Exploring a minibinder against a DUF600 family protein

The target is a DUF600 family protein: MNAKDISGEGLDERLTSALPALYHRIGQSLIDAVPTDQCEIWLNFEIIKNVWSGWAFYRKPSGSYGYLEIPDDAEAALLEMHQLFAQWHHALWTSLTFHLDPENKMEIELGYEQLSEDEFIDSPGREQAWQDRYLGADAQIDWQSY

The starting minibinder is: MPRWIYIIKIDLTEETLDLIEYILDRLEERNPGFREIIAEFRKSLPDLVREAPNARLELIITDGGLEIRVKRRN

Predicted starting complex, target first:
């Protein structure tokens, strides 16, 4: 797993020492939850205050994406990670994009947009923009797994 | 088959109750069709906070409507 996509500069040592285990928990729980071995996995997680939301997707052999709810273990690690940033860093992310390629190379990207509760609740534009950017504008998502 | 899914999650506690009520109000305002489901859920909300502290509320929104799920944390 490669965690260097999150800037380590300026982070407290206590946070940076904990991150590798958290990244491993997120990645492993997603790998365990997807029905296809060695597939590309994406996760979008958004959180403000005490409210959060997210999606996980895996690339099917057909080229479309399957949907799954974020597994409980990945969710717990994401919430713990968020709490550690709140405790040990000056800036608190509000979104996270996780990517795992079929060879298990992991990348994490943090976003710092300040969302109001109203903006969080009213999500359709953000959802579509995320999917367009990371999955592609022509991506086909199979929501049937829900 | 839904064409999209959005799930809003929040811990269900006395400290989050005002925020939960706010979210329900805004969902109902934007989605009048959710009014009956939200009204039924509000009836149970005081008992849930008392009897299942630190449970997790999940508001599952699809093009087919709203589902409200209450999960105990393990």
């Amino acid at each position: 797993m490669n965690a260097k996509d999150i800037s380590g500069e300026g982070l407290d040592e206590r946070l940076t020492s904990a991150l590798p285990a958290l990244y491993h928990r997120i990645g492993q729980s997603l790998i365990d939850a997807v029905p296809t071995d060695q597939c590309e996995i994406w996760l979008n997680f958004e959180i403000i205050k005490n409210v959060w939301s997210g999606w996980a997707f895996y690339r099917k052999p057909s080229g479309s994406y399957g949907y799954l709810e974020i597994p409980d273990d990945a969710e717990a690690a994401l919430l713990e990670m968020h709490q550690l940033f709140a405790q040990w860093h000056h800036a608190l992310w509000t979104s996270l994009t996780f990517h795992l390629d079929p060879e298990n190379k992991m990348e994490i990207e943090l976003g710092y947009e300040q969302l109001s509760e109203d903006e969080f609740i009213d999500s359709p534009g953000r959802e579509q923009a995320w999917q367009d950017r990371y999955l592609g504008a022509d991506a086909q998502i199979d929501w049937q797994s829900y | 088959m839904p064409r999209w899914i959005y799930i809003i999650k929040i811990d269900l506690t006395e400290e989050t109750l005002d925020l939960i009520e706010y979210i329900l109000d805004r969902l109902e305002e934007r989605n009048p069709g959710f009014r009956e489901i939200i009204a039924e859920f509000r009836k149970s909300l005081p008992d849930l906070v008392r009897e299942a502290p630190n449970a997790r509320l999940e508001l599952i929104i699809t093009d087919g409507g709203l589902e409200i799920r209450v999960k105990r944390r393990n």

All structures and binding outcomes here are computational predictions, not measurements.

Would swapping the starting design, our baseline, for the R56Y variant improve binding? Prediction: no, it's a lateral change. Arg56, on the binder's second strand, rests against target Trp52 and forms a salt bridge with target Glu75. Tyrosine keeps the tryptophan contact but has no charge to offer the glutamate. Other salt bridges rearrange, and the binder's first strand picks up contacts with target Phe120 and Ile121, which may offset the loss. Arg56 stays.

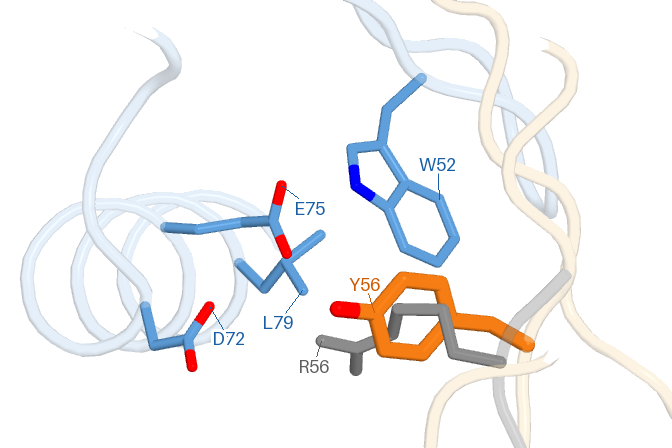
R56Y near target Trp52, Asp72, Glu75 and Leu79, with the old side chain gray, the new one orange and target residues blue. In every panel, a dashed line is a polar contact in that particular model; only those that persist from model to model count as bonds in the text.

Can the R30M variant out-bind the baseline? Prediction: no, it ties. Arg30, in the binder's first helix, lies against target Asp122. Methionine keeps that contact and also reaches target Ile121, a natural partner for a flexible, nonpolar side chain. The added contact brings no clear benefit, and the mutation is set aside.

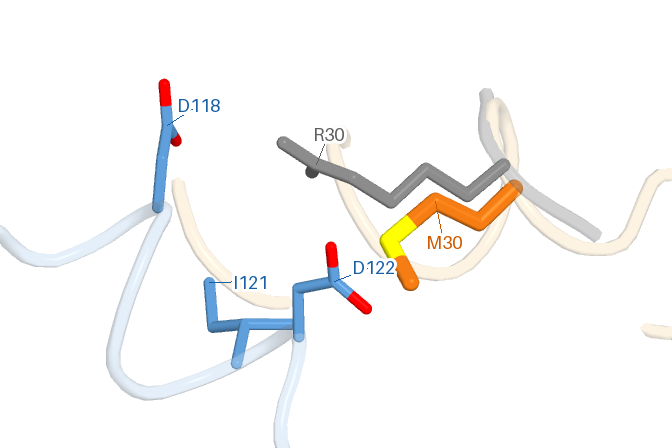
R30M beside target Asp118, Ile121 and Asp122.

Is R3Q an upgrade over the baseline for binding? Prediction: no, it's a sideways move. Arg3 sits in the binder's opening loop and makes a backbone hydrogen bond with target Trp143. Glutamine removes the positive charge but preserves the bond, which may be why so little changes.

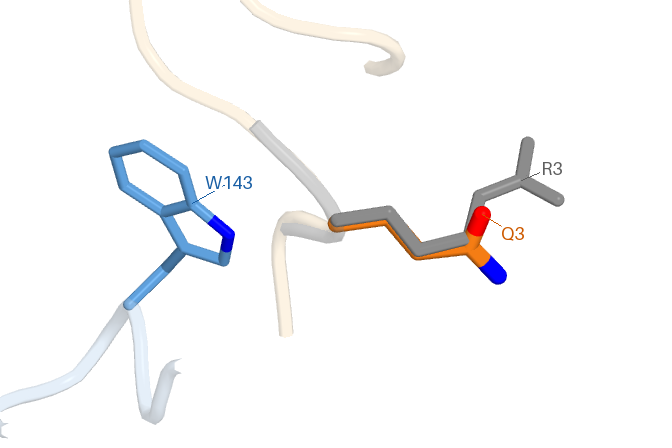
R3Q next to target Trp143.

Would M1L hurt how this binder sticks to the target? Prediction: no, likely no real effect. The binder's first residue touches target Gln144 whether it is methionine or leucine. Both are nonpolar and similar in size, and they appear interchangeable at this tip of the chain. The baseline is still the starting design.

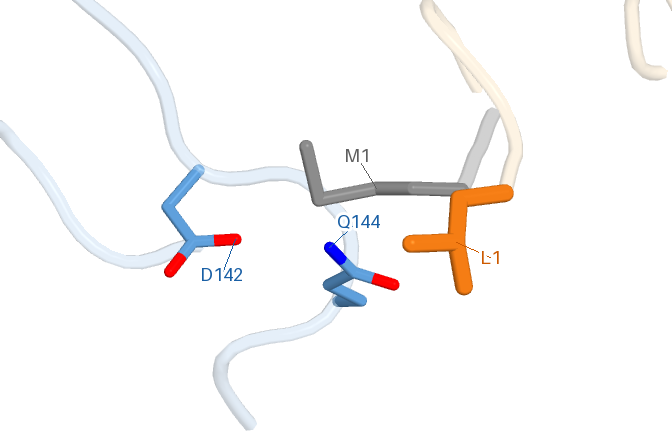
M1L with target Asp142 and Gln144.

Would trading the baseline for the I7M variant improve our hit? Prediction: no, it's a setback. Ile7, on the binder's first strand, makes a backbone hydrogen bond with target Ser53 and leans against target Glu69. Methionine keeps both and reaches target Trp55, while binder Tyr6 loses its contact with that ring. Other contacts appear nearby, so the interface gives no obvious reason for the decline. One possibility is that isoleucine, which branches close to the backbone, supports the strand better than flexible methionine.

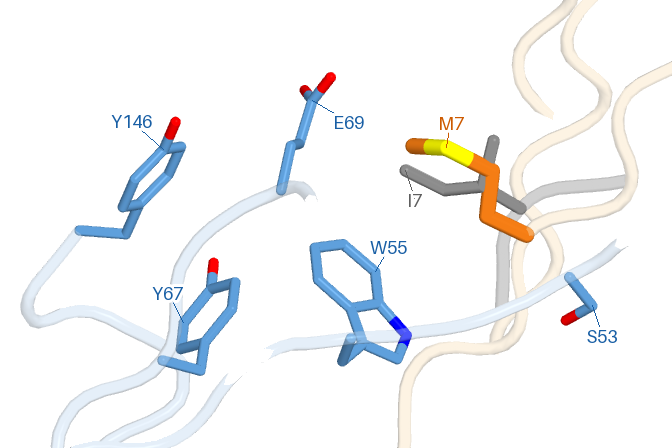
I7M among target Ser53, Trp55, Tyr67, Glu69 and Tyr146.

Can the I7R variant bind more tightly than the baseline? Prediction: no, it falls short. Arginine retains the contacts of binder Ile7 and adds a salt bridge to target Glu69. Binder Lys9 also pairs with that glutamate, while binder Arg69 loses its bridge to it. The new charge may simply compete for an occupied partner, at the price of a good strand-forming residue. Ile7 stays.

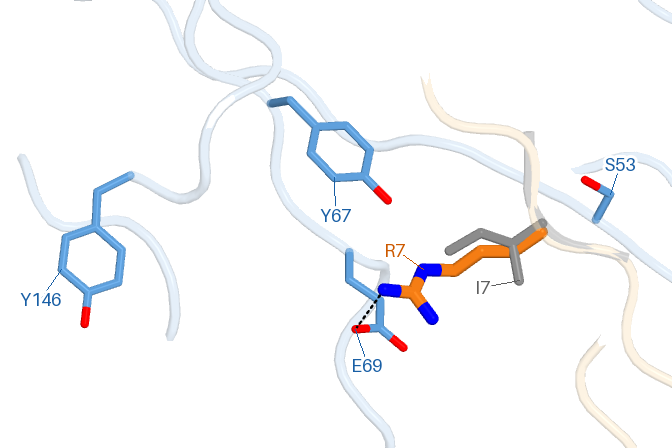
I7R among target Ser53, Tyr67, Glu69 and Tyr146.

Is E67D a step up from the baseline? Prediction: no, it's a step sideways. Glu67, on the binder's third strand, hydrogen-bonds to target Tyr146. Aspartate carries the same charge on a shorter side chain and finds no lasting partner on the target. The bond seems dispensable, although a new contact between binder Ile8 and target Ile121 could be compensating.

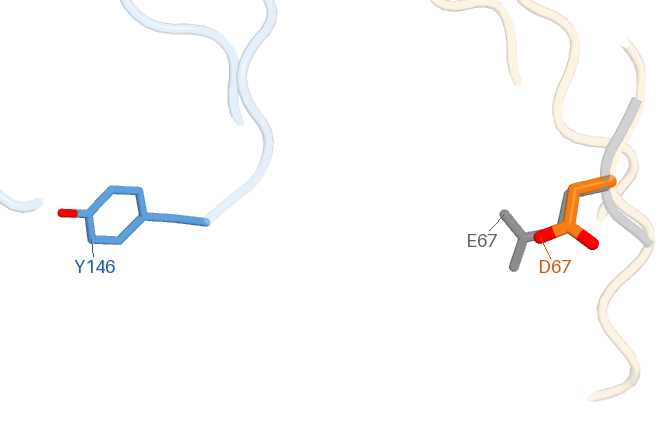
E67D near target Tyr146.

Would I8A weaken the binder's hold on the target? Prediction: yes, it's expected to hurt. Ile8, on the binder's first strand, only grazes target Val51, Trp52, Ser53, Phe120 and Ile121, and alanine no longer reaches the last two. Farther away, amid other shifts, binder Tyr22 loses its hydrogen bond to target Asp118 and binder Lys71 its salt bridge to target Asp72. Isoleucine's bulk may help position the strand and helix, making it more important than its light contacts suggest. It remains in the baseline.

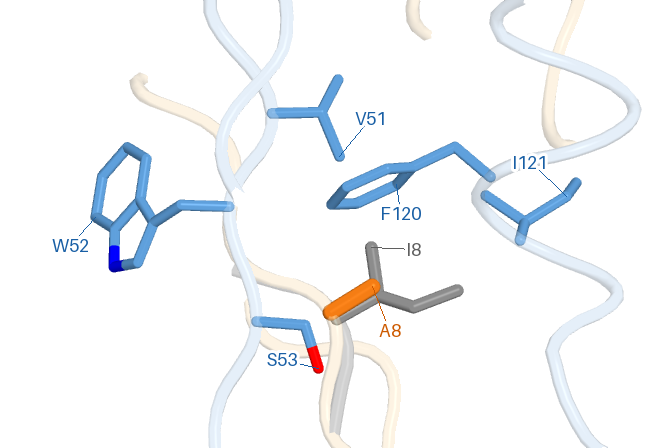
I8A with target Val51, Trp52, Ser53, Phe120 and Ile121.

Would replacing the baseline with the R3S variant improve binding? Prediction: yes, an improvement. Serine keeps the backbone hydrogen bond from the binder's opening loop to target Trp143, and binder Tyr6 gains a contact with target Ile121. The unchanged bond at position 3 doesn't explain the gain, though a small polar residue may let the loop settle more comfortably. R3S is carried forward into the new baseline.

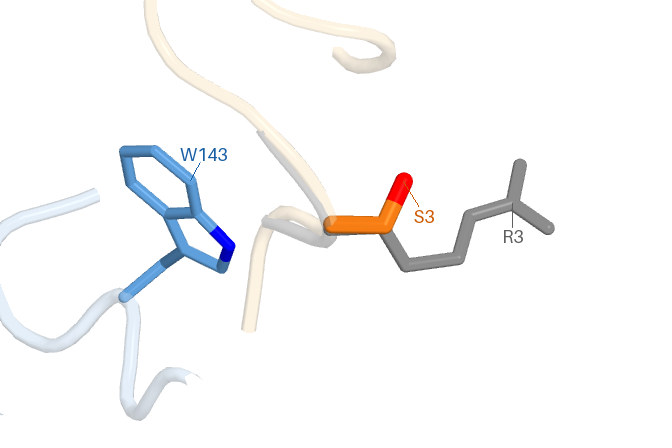
R3S next to target Trp143.

Can the Y6K variant out-bind this new baseline? Prediction: yes, it can. Tyr6, on the binder's first strand, nestles among target Ser53, Trp55, Ile121 and Ser123 and hydrogen-bonds to the backbone of target Phe120. Lysine trades all this for a hydrogen bond to target Ser123 and a salt bridge with target Glu127. This stretch of the target is rich in acidic residues, so a long, positively charged side chain plausibly suits it better than an aromatic ring does. The baseline becomes R3S/Y6K.

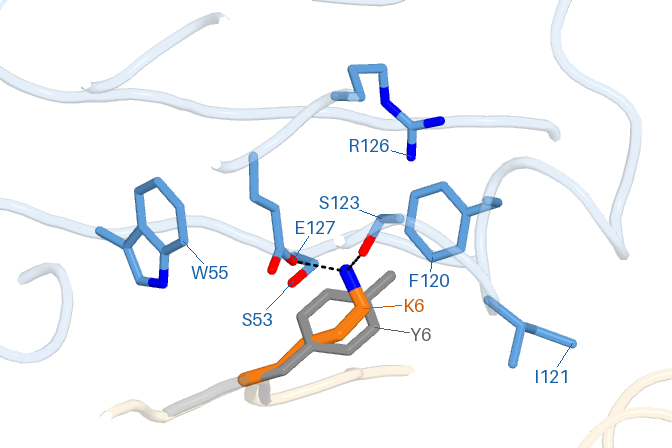
Y6K among target Ser53, Trp55, Phe120, Ile121, Ser123 and Glu127.

Is L19M an upgrade over the baseline? Prediction: no, it's a sideways move. Leu19, in the binder's first helix, touches target Val51 and Glu117, and methionine does the same. Binder Ile8 and Leu27 gain contact with target Ile121, while binder Tyr22 eases away from target Asp118. One nonpolar side chain seems to stand in for the other, and Leu19 is kept.

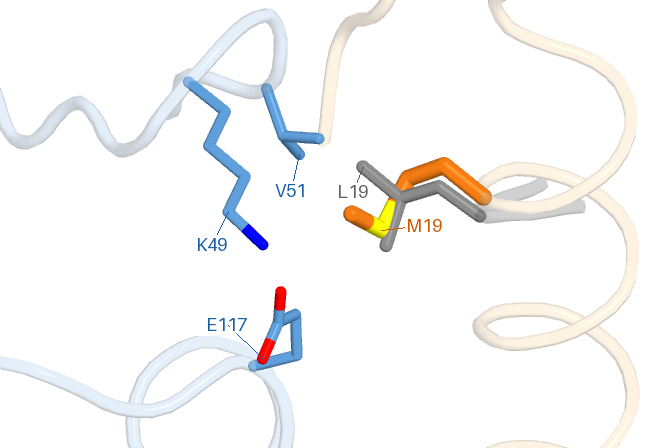
L19M beside target Lys49, Val51 and Glu117.

Would L19D hurt how the binder sticks? Prediction: no, probably no real effect. Aspartate gives up leucine's snug contacts for a salt bridge with target Lys49 and a hydrogen bond to target Asn50. It also puts a negative charge close to target Glu117. The new attractions may roughly cancel that repulsion and the lost packing, and the baseline is unchanged.

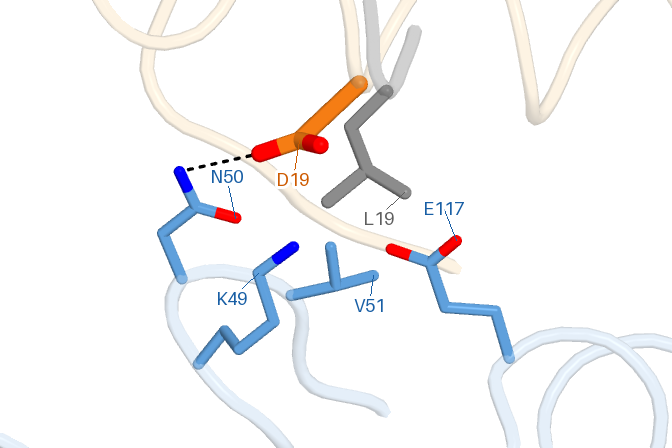
L19D beside target Lys49, Asn50, Val51 and Glu117.

Would R30M improve our hit now that the baseline carries R3S/Y6K? Prediction: no, it's again a lateral change. In this background, binder Arg30 already touches target Ile121 and Asp122 and forms a salt bridge with the latter. Methionine touches both but cannot make the bridge. That ion pair apparently adds little, as is common when water competes for the charges.

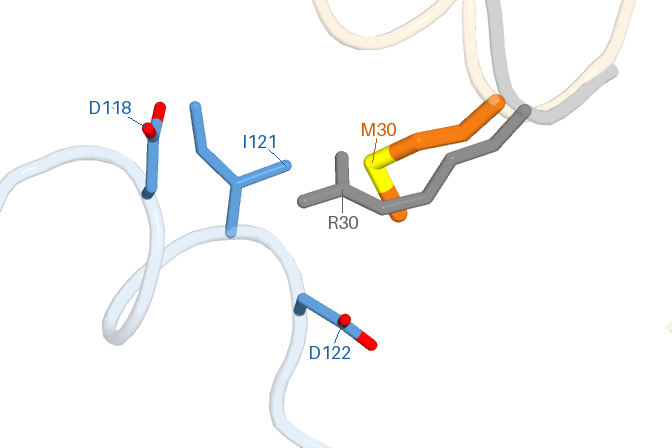
R30M in the R3S/Y6K background, with target Asp118, Ile121 and Asp122.

Can the S3K variant out-bind the baseline? Prediction: no, it ties. Lysine restores a positive charge to the binder's opening loop and keeps the backbone hydrogen bond with target Trp143. Since lysine matches serine, the earlier gain over arginine is hard to attribute simply to smaller size or loss of charge.

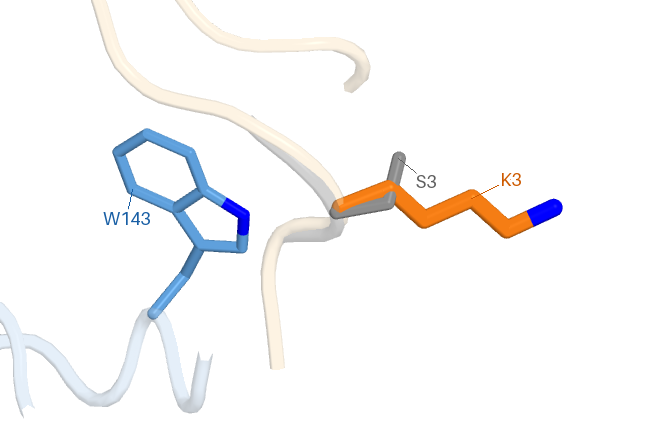
S3K next to target Trp143.

Is S3I an upgrade for binding? Prediction: no, it comes out level with the baseline. Isoleucine is branched and nonpolar, yet the backbone hydrogen bond to target Trp143 persists. This loop position seems to accept very different chemistry, perhaps because its contact does not depend on the side chain. Binder Ser3 stays.

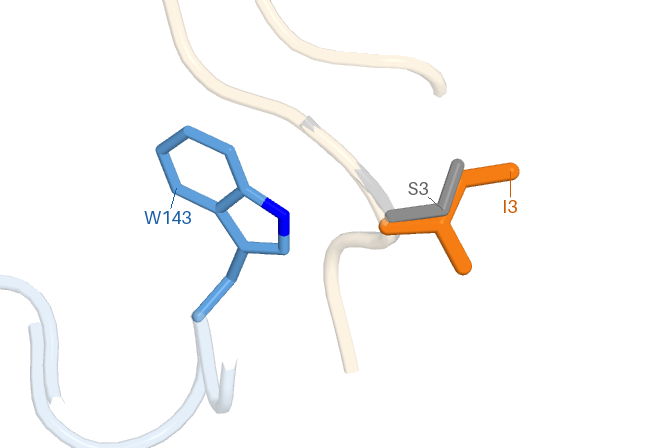
S3I next to target Trp143.

Would I7Y loosen the binder's grip on the target? Prediction: yes, it's expected to hurt. Tyrosine preserves the first strand's backbone bond to target Ser53 and its contact with target Glu69, and adds a hydrogen bond to that glutamate. As with I7R, binder Lys9 pairs with target Glu69 while binder Arg69 lets go, and here Lys9 also loses its packing against target Glu75. The large ring may disturb this charged network, or support the strand less well than isoleucine. The mutation is dropped.

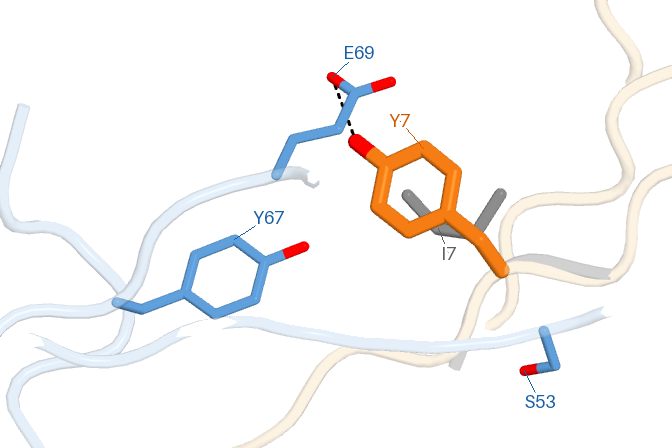
I7Y with target Ser53, Tyr67 and Glu69.

Would swapping the baseline for the L19H variant improve binding? Prediction: no, it's a lateral change. Histidine gives up leucine's contact with target Val51, stays against target Glu117, and hydrogen-bonds to both that residue and target Asn50. Binder Thr16, Tyr22 and Arg26 lose some packing along the helix, while binder Lys6 and Ile8 gain some on the strand. The trades appear to balance, and Leu19 remains.

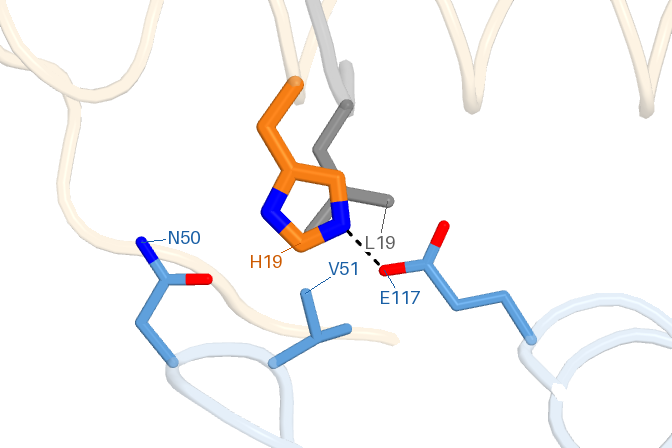
L19H beside target Asn50, Val51 and Glu117.

The best design overall is R3S/Y6K, which is predicted to bind far better than the starting design, with a confidently modelled interface.

Its sequence is: MPSWIKIIKIDLTEETLDLIEYILDRLEERNPGFREIIAEFRKSLPDLVREAPNARLELIITDGGLEIRVKRRN

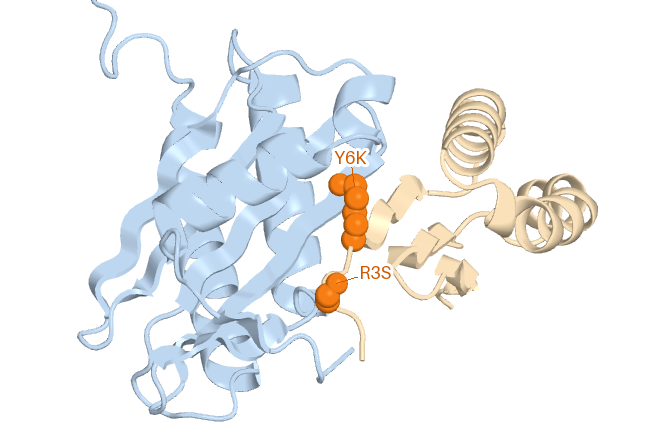
The final complex, with the target pale blue, the binder pale orange and the side chains changed by R3S/Y6K as orange spheres.

So what does this target want from a binder? The predictions favor an extended segment laid along the target's own strand, with binder Ile5, Ile7 and Lys9 making backbone hydrogen bonds to target Trp55, Ser53 and Trp52. Isoleucine is the preferred residue among those tried at binder positions 7 and 8. At position 6, lysine reaching target Ser123 and Glu127 is favored over tyrosine.

Around that segment, the model pairs positive side chains with the target's acids: binder Lys9 and Arg56 with target Glu75, binder Arg26 with target Asp118, binder Arg69 with target Glu69, and binder Lys71 with target Asp72. Nonpolar binder residues Ile10 and Ile23 cover target Val51, with Ile23 also meeting target Ile121. Most of these were never mutated, so their individual worth is untested. Binder positions 1, 19, 30, 56 and 67 tolerate the replacements tried. At position 3, serine, lysine and isoleucine do about equally well, and serine beats arginine for reasons the contacts leave unclear.

The predictions argue against shrinking binder Ile8 to alanine, and against replacing binder Ile7 with methionine, arginine or tyrosine, even though each of those three offers the target a new contact.